# Changing a nanobody against ribosomal protein bL21

The target was the bacterial large ribosomal subunit protein bL21: MYAIIKTGGKQYCVEEGKQITIEKLPIAENGEVAFDQVLMVSGDTVKIGQPFVEGAKVTAKVLEHGKDKKIRIFKYKAKSNYRRRQGHRQPFTKVQIEKIEG

The starting nanobody (VHH), numbered sequentially along its chain: QVQLVETGGGLVQPGGSLRLSCTASGFKSDYYEDHWVRQAPGKGLEWLSGISGDDKPPFYADSVKGRFTISRDNAKNTLYLQMNSLQPDDTAVYFCAKVAYETEDGVKFYWGQGTQVTVSS

This is the structural model for those sequences.
């Protein structure tokens, strides 16, 4: 089961228990955040929003904030020059996905 | 710039068949998912079918299982939906959607413009 959320003008694939790094949030470390801009929820069935899935949300715990966001290539081989072009320092927030509702 | 274009819609009688196509241009990702979605007049989006990026089999909503078949030709960047045994309540605008995985955590979500399917005698 996964969802696609939009936060900070970017879109992320999230799964319960997974850690992701996103654009910095104004929430203290160990604080809880809810993402209600959910574009898609894929589980036993698939729900796709217009643009957001009504009533869906993803809750997460903020683990840390920092700069120098690490841009990682997806498990399949990808073009390495994207990493060099995205090497600028950027504020980030690392979160642990707790629950996908919807 | 990425564009998805649906074709193959039209008017068909109850019990008939149509094959929809969705051709992608400007799309370069090596890992992505494809989906078909429809919207009947005055209603919300209904997801119909999807293909994940790996060798996993296609999956379907219960409402269309057994009647609709999704398939994909990666060489032509084209997604298909074969629709059989069409009924009036299948009347809708049909969209393709593509979820492209750009980085470990980042995705891009693309929509087509839609193609009208009308099932009426």

All structures and binding outcomes here were computed rather than measured, and reflect how a prediction model rated each variant's interface.

## Step 1: Y31I+Y101L+E104R

In the nanobody, Y31 of CDR1 had no consistent target contact, while in CDR3, Y101 rested against target C13 and E104 grazed target K18. The variant scored level with the start, which remained the working design. The model could not place it reliably, so its contacts were unknown.

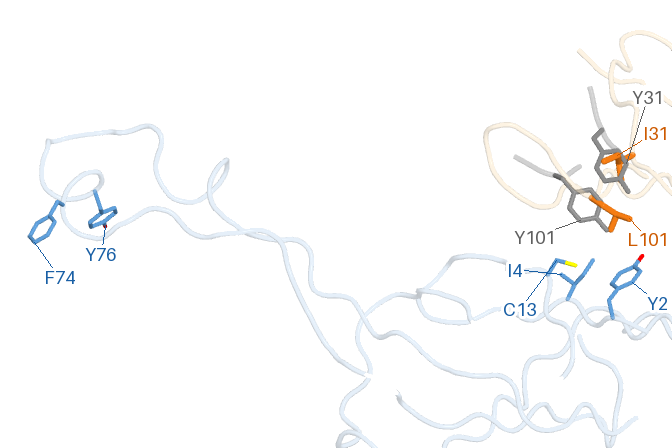
Y101L and Y31I with target Y2, I4, C13, F74 and Y76, showing old side chains in gray, new ones in orange and target residues in blue. Each close-up shows one of several predicted models, with close polar atoms joined by dashes; the discussion ignores those that don't recur across predictions.

## Step 2: F59W+V99L+V107Q

F59 in CDR2 touched target V46, and V99 in CDR3 touched target I4. Binder V107 lay against target I4, Q11 and Y12, pairing its backbone with that of Q11. Together the changes were predicted to weaken binding, and were dropped. No dependable pose emerged. A polar glutamine may have suited V107's partly hydrophobic site poorly, but its effect was not isolated.

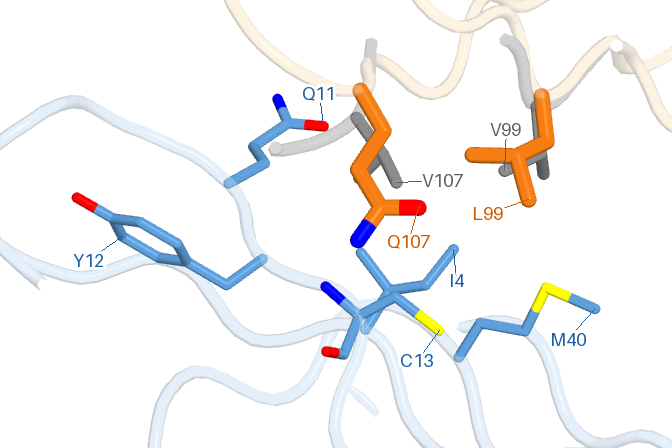
V107Q and V99L, laid onto the earlier design's pose, with target I4, Q11, Y12, C13 and M40.

## Step 3: Y31P

Proline replaced CDR1's Y31, which had no regular partner on the target. The score was about the same, and tyrosine stayed. Proline found no partner either, but the pose shifted. Binder Y32, E33 and H35 gained contacts with target Y2, S42 and V46, respectively, while CDR3 lost contacts with target C13 and I20. These gains and losses may have cancelled.

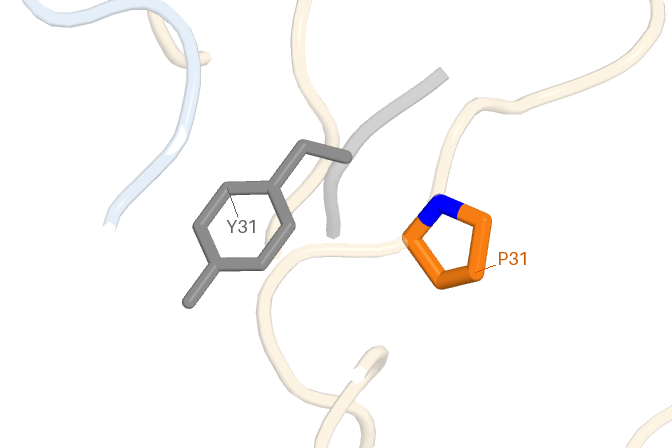
Y31P, with the old binder laid onto the new pose and no target residue near enough to draw.

## Step 4: E104I

E104 in CDR3 only brushed target K18. Isoleucine left predicted binding essentially unchanged and was not adopted. It made no lasting contact, suggesting that the glancing encounter between opposite charges had contributed little.

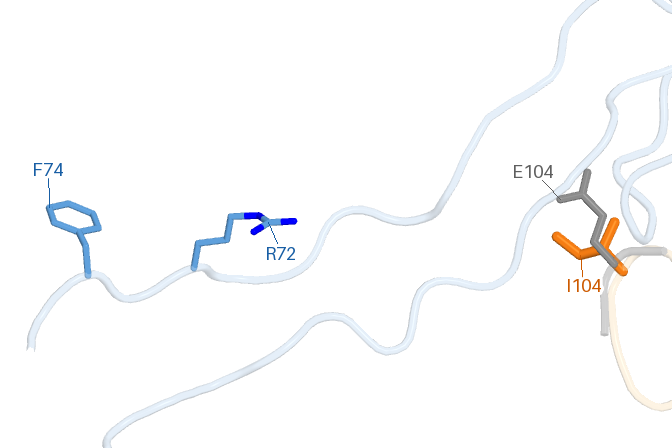
E104I with target R72 and F74.

## Step 5: H35V

H35 in CDR1 sat against target M40. With valine there, the variant scored below the working design and was set aside. Its pose was uncertain, though the shorter side chain may have been unable to reach the methionine.

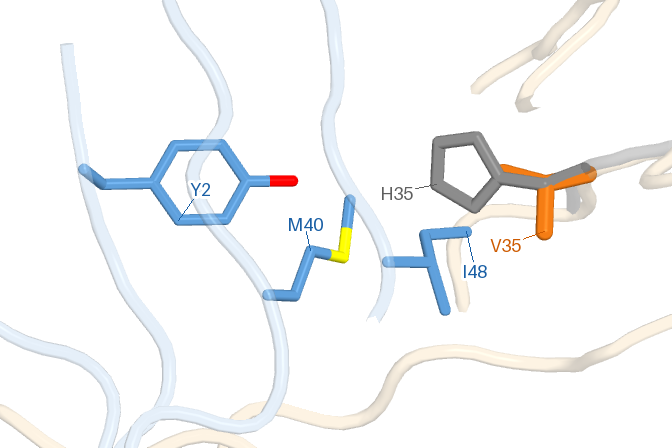
H35V, laid onto the earlier design's pose, with target Y2, M40 and I48.

## Step 6: Y31E

This change put a negative charge at binder Y31, which lacked a stable target contact. It was predicted to weaken binding, so tyrosine remained. With no reliable pose, contacts could not explain why glutamate cost more than proline had.

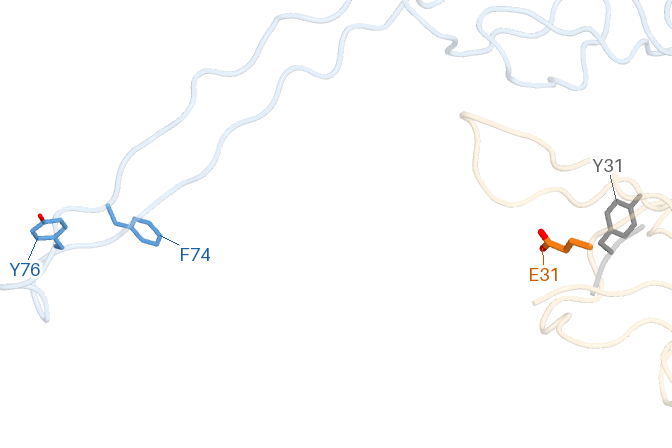
Y31E with target F74 and Y76.

## Step 7: F109L

F109 in CDR3 laid its ring against target L39, M40 and I48, and its backbone hydrogen-bonded to target Q11. Leucine scored above phenylalanine and entered the working design. It kept the backbone bond but lost the ring's contacts, while binder E33, W47 and V99 gained packing against target Y2, T45 and M40, respectively. The smaller side chain may have let the surrounding surfaces settle closer.

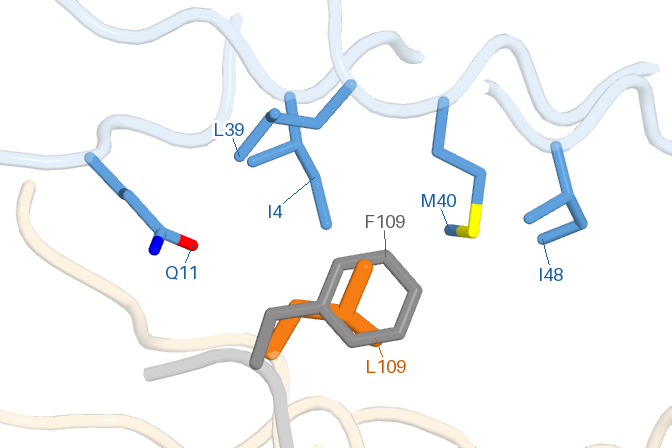
F109L with target I4, Q11, L39, M40 and I48.

## Step 8: L109V

The binder's new L109 held target Q11 through its backbone. Valine scored far below it and was rejected. The model found no convincing pose. Valine is shorter and branches next to the backbone, a shape that may have fitted this site poorly despite its similar hydrophobic character.

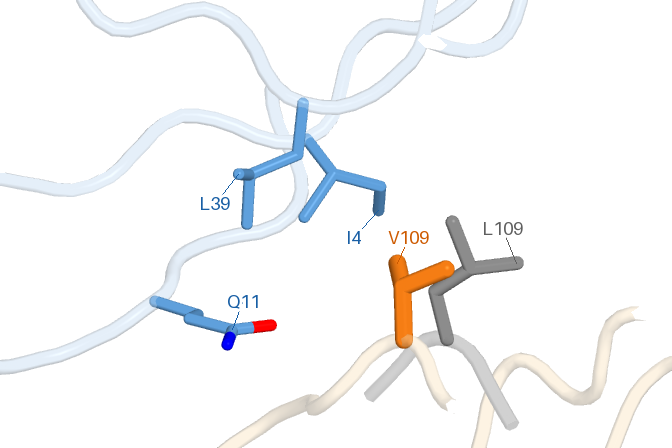
L109V with target I4, Q11 and L39.

## Step 9: K108Q

K108 in CDR3 made only faint contact with target Q11. Glutamine was predicted to strengthen binding and was carried forward. Its contact was just as faint, leaving the gain unexplained, although removing a positive charge at the edge of the interface may have helped.

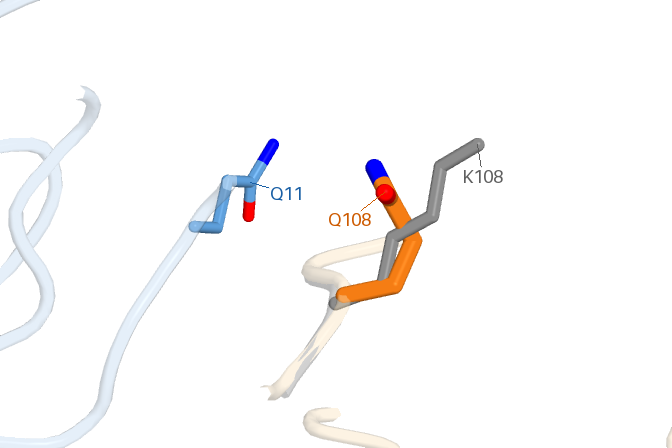
K108Q with target Q11.

## Step 10: Y101L

Binder Y101, whose ring rested against target C13, was now changed alone. The variant fell far below the working design, and tyrosine was retained. No trustworthy pose was available, but leucine may have been a poor substitute for the broad aromatic surface. The same change had been part of a neutral combination in step 1, so its cost apparently depended on the surrounding sequence.

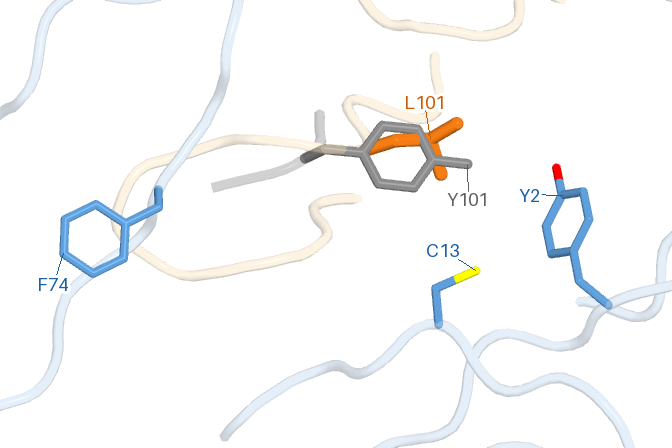
Y101L with target Y2, C13 and F74.

## Step 11: L109T

Threonine replaced binder L109, whose backbone bonded to target Q11. The prediction was weaker binding, and leucine stayed. Threonine kept that bond and added another to Q11, but binder E33 lost its packing against target Y2. Like valine, threonine is short and branches near the backbone, and the added hydrogen bond may have only partly offset that shape.

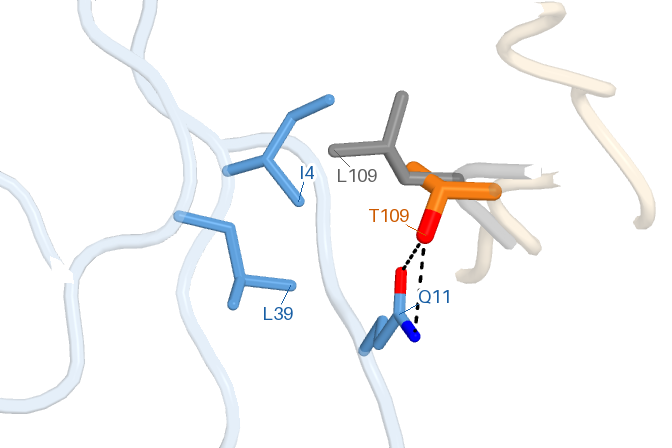
L109T with target I4, Q11 and L39.

## Step 12: S52R

S52 in CDR2 had no persistent contact with the target. The arginine variant scored above the working design and replaced it. R52 hydrogen-bonded to target S42 and the backbone of target G43, while binder F59 gained contact with target D44. Arginine's length and hydrogen-bond donors probably let it bridge a gap that serine could not.

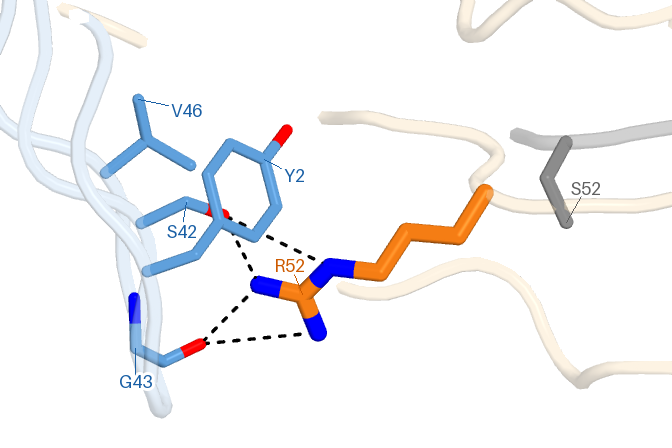
S52R with target Y2, S42, G43 and V46.

## Step 13: D105G

D105 in CDR3 paired backbones with target C13, lay against target I20 and hydrogen-bonded to the backbone of target T21. Glycine was predicted to weaken binding and was discarded. Those contacts disappeared, as did the one between binder V37 and target I48. Glycine can form backbone bonds, so losing even that pairing suggested that the side chain had helped hold the loop in place.

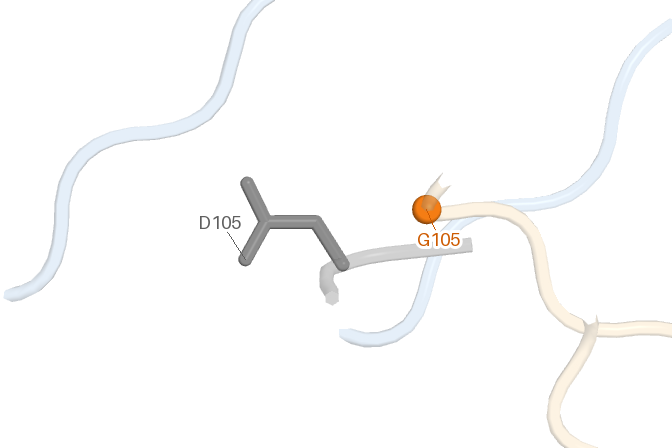
D105G, with the old binder laid onto the new pose and no target residue within drawing range.

## Step 14: R52W+F59L+L109Y

Binder R52 bonded to target S42 and G43, binder F59 touched target D44 and V46, and binder L109 bonded to target Q11. The combination scored far below the working design and was dropped.

In a shifted pose, W52 met target Y2 and V46 instead, L59 made no regular contact, and Y109 kept the backbone bond while reaching target L39. Framework L45 also lost its contact with target I48 and its bond to target Q50. Releasing the target's S42–D44 stretch plausibly hurt, but the blame could not be assigned to one change.

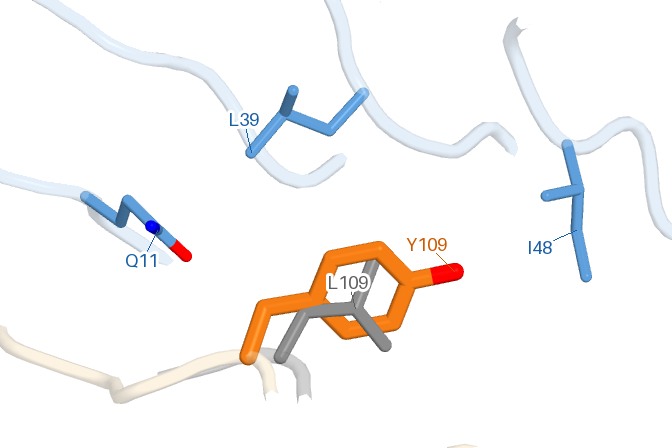
L109Y with target Q11, L39 and I48.

## Step 15: R52T

This step changed only binder R52, the partner of target S42 and G43. Threonine was predicted to weaken binding greatly, so arginine stayed. T52 did not engage the target, and binder V37 and F59 lost contact with target I48 and D44, respectively. Like the original serine, threonine was polar but apparently too short.

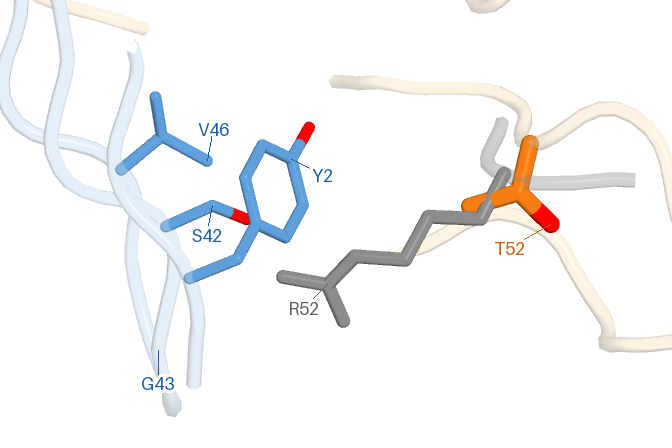
R52T with target Y2, S42, G43 and V46.

## Step 16: V99L+D105Y+G106E

Within CDR3, V99 touched target I4 and M40, D105 engaged target C13, I20 and T21, and G106 skimmed target Q11. The variant scored above the working design, and all three changes were kept.

L99 retained only the I4 contact. Y105 preserved the aspartate's contacts and added packing against target Y12, while E106 lightly touched target K10, Q11 and Y12. The added aromatic surface, or a negative charge near K10, may have helped, but no change was tested alone.

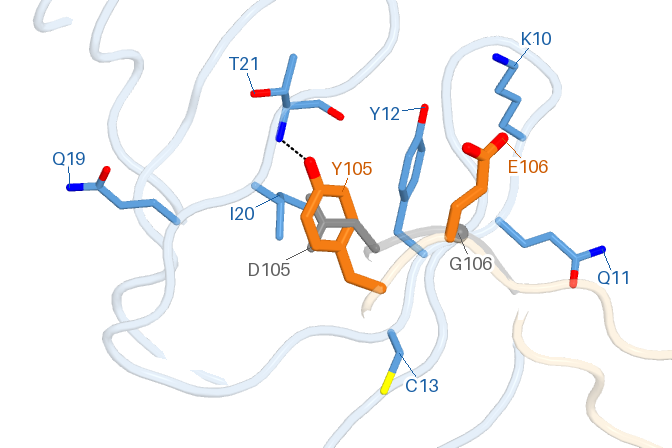
D105Y and G106E with target K10, Q11, Y12, C13, Q19, I20 and T21.

## Step 17: K28I+Y101R+Q108E

K28 in CDR1 had no consistent partner, while in CDR3, Y101 lay against target C13 and Q108 grazed target Q11. Predicted binding weakened, and the working design stood.

I28 remained unengaged, and R101 only brushed target C13, F74 and K75. E108 hydrogen-bonded to target Q11 and binder L99 reached target Y2, but binder Y105 lost target Y12 and T21, and binder W47 lost target I48. Removal of the Y101 ring was a plausible cause, though not an isolated one.

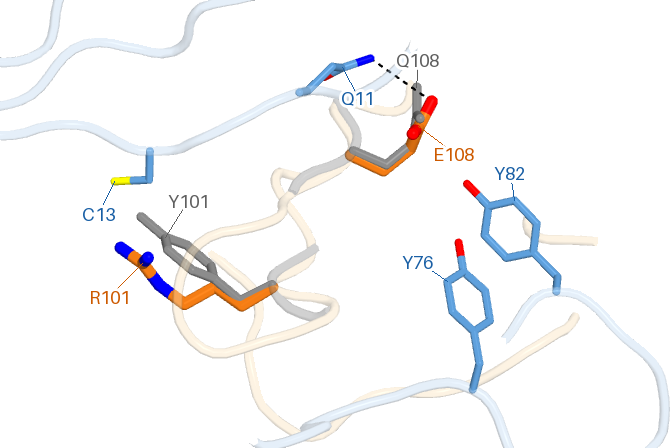
Y101R and Q108E, with the old binder laid onto the new pose, alongside target Q11, C13, Y76 and Y82.

## Step 18: F59Y

F59 in CDR2 leaned against target D44 and V46. Tyrosine scored on a par with it and was not taken up. The same contacts persisted, suggesting that the ring did the work and the hydroxyl added little.

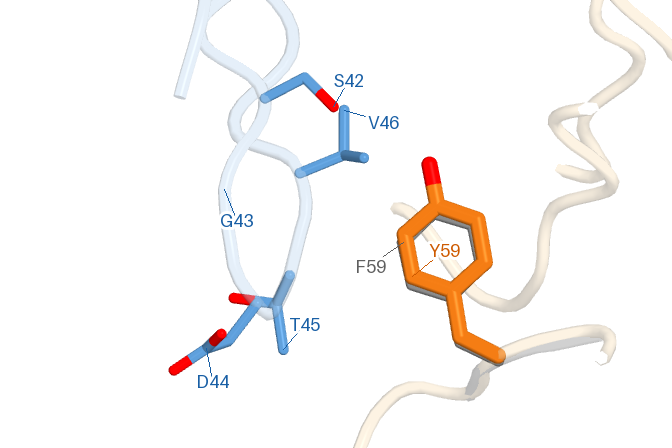
F59Y with target S42, G43, D44, T45 and V46.

## Step 19: Q108Y

Q108 in CDR3 had only marginal contact with target Q11. The tyrosine variant scored below the working design, so glutamine remained. Y108 packed against target K10 and Q11, but binder V107 traded its packing against target Q11 for C13, and binder W47 lost target I48. The bulky ring may have made its own contacts at the expense of established ones.

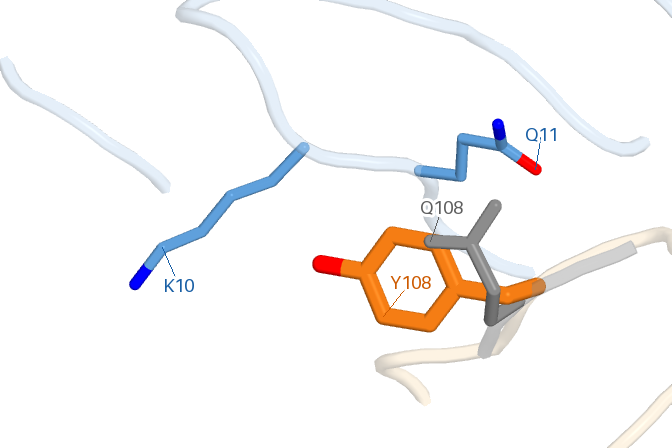
Q108Y with target K10 and Q11.

## The design with S52R+V99L+D105Y+G106E+K108Q+F109L

The best design overall came from step 16: QVQLVETGGGLVQPGGSLRLSCTASGFKSDYYEDHWVRQAPGKGLEWLSGIRGDDKPPFYADSVKGRFTISRDNAKNTLYLQMNSLQPDDTAVYFCAKLAYETEYEVQLYWGQGTQVTVSS

It scored far above the start, and its interface was predicted with confidence.

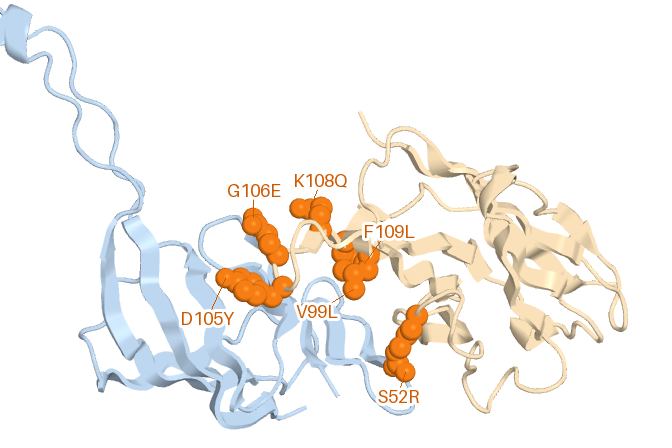
The whole final complex, with the target in pale blue, the binder in pale orange and side chains that differ from the start as orange spheres.

## What this target wants from a binder

The predictions favored a CDR3 that hydrogen-bonded through its backbone to a target strand, with Y105 meeting target C13, and V107 and L109 meeting target Q11. Around those bonds, the best design placed aliphatic L99 and V107 against target I4, aromatic Y101 against target C13, and aromatic Y105 against target Y12 and I20. Leucine was the preferred side chain at binder position 109, and neutral glutamine at 108.

In CDR2, the predictions favored a long hydrogen-bond donor, arginine, at 52 to reach target S42 and G43, with phenylalanine or tyrosine at 59 beside target D44 and V46. Hydrophobic framework residues V37, L45, W47 and W111 gathered around target I48, and CDR1's E33 hydrogen-bonded to target Y2.

The model disfavored short, branched side chains at binder positions 35, 52 and 109, as well as glycine at 105, glutamate at 31, tyrosine at 108 and, in the later designs, loss of the ring at 101. Added contacts did not by themselves guarantee stronger predicted binding, particularly when established contacts were lost elsewhere.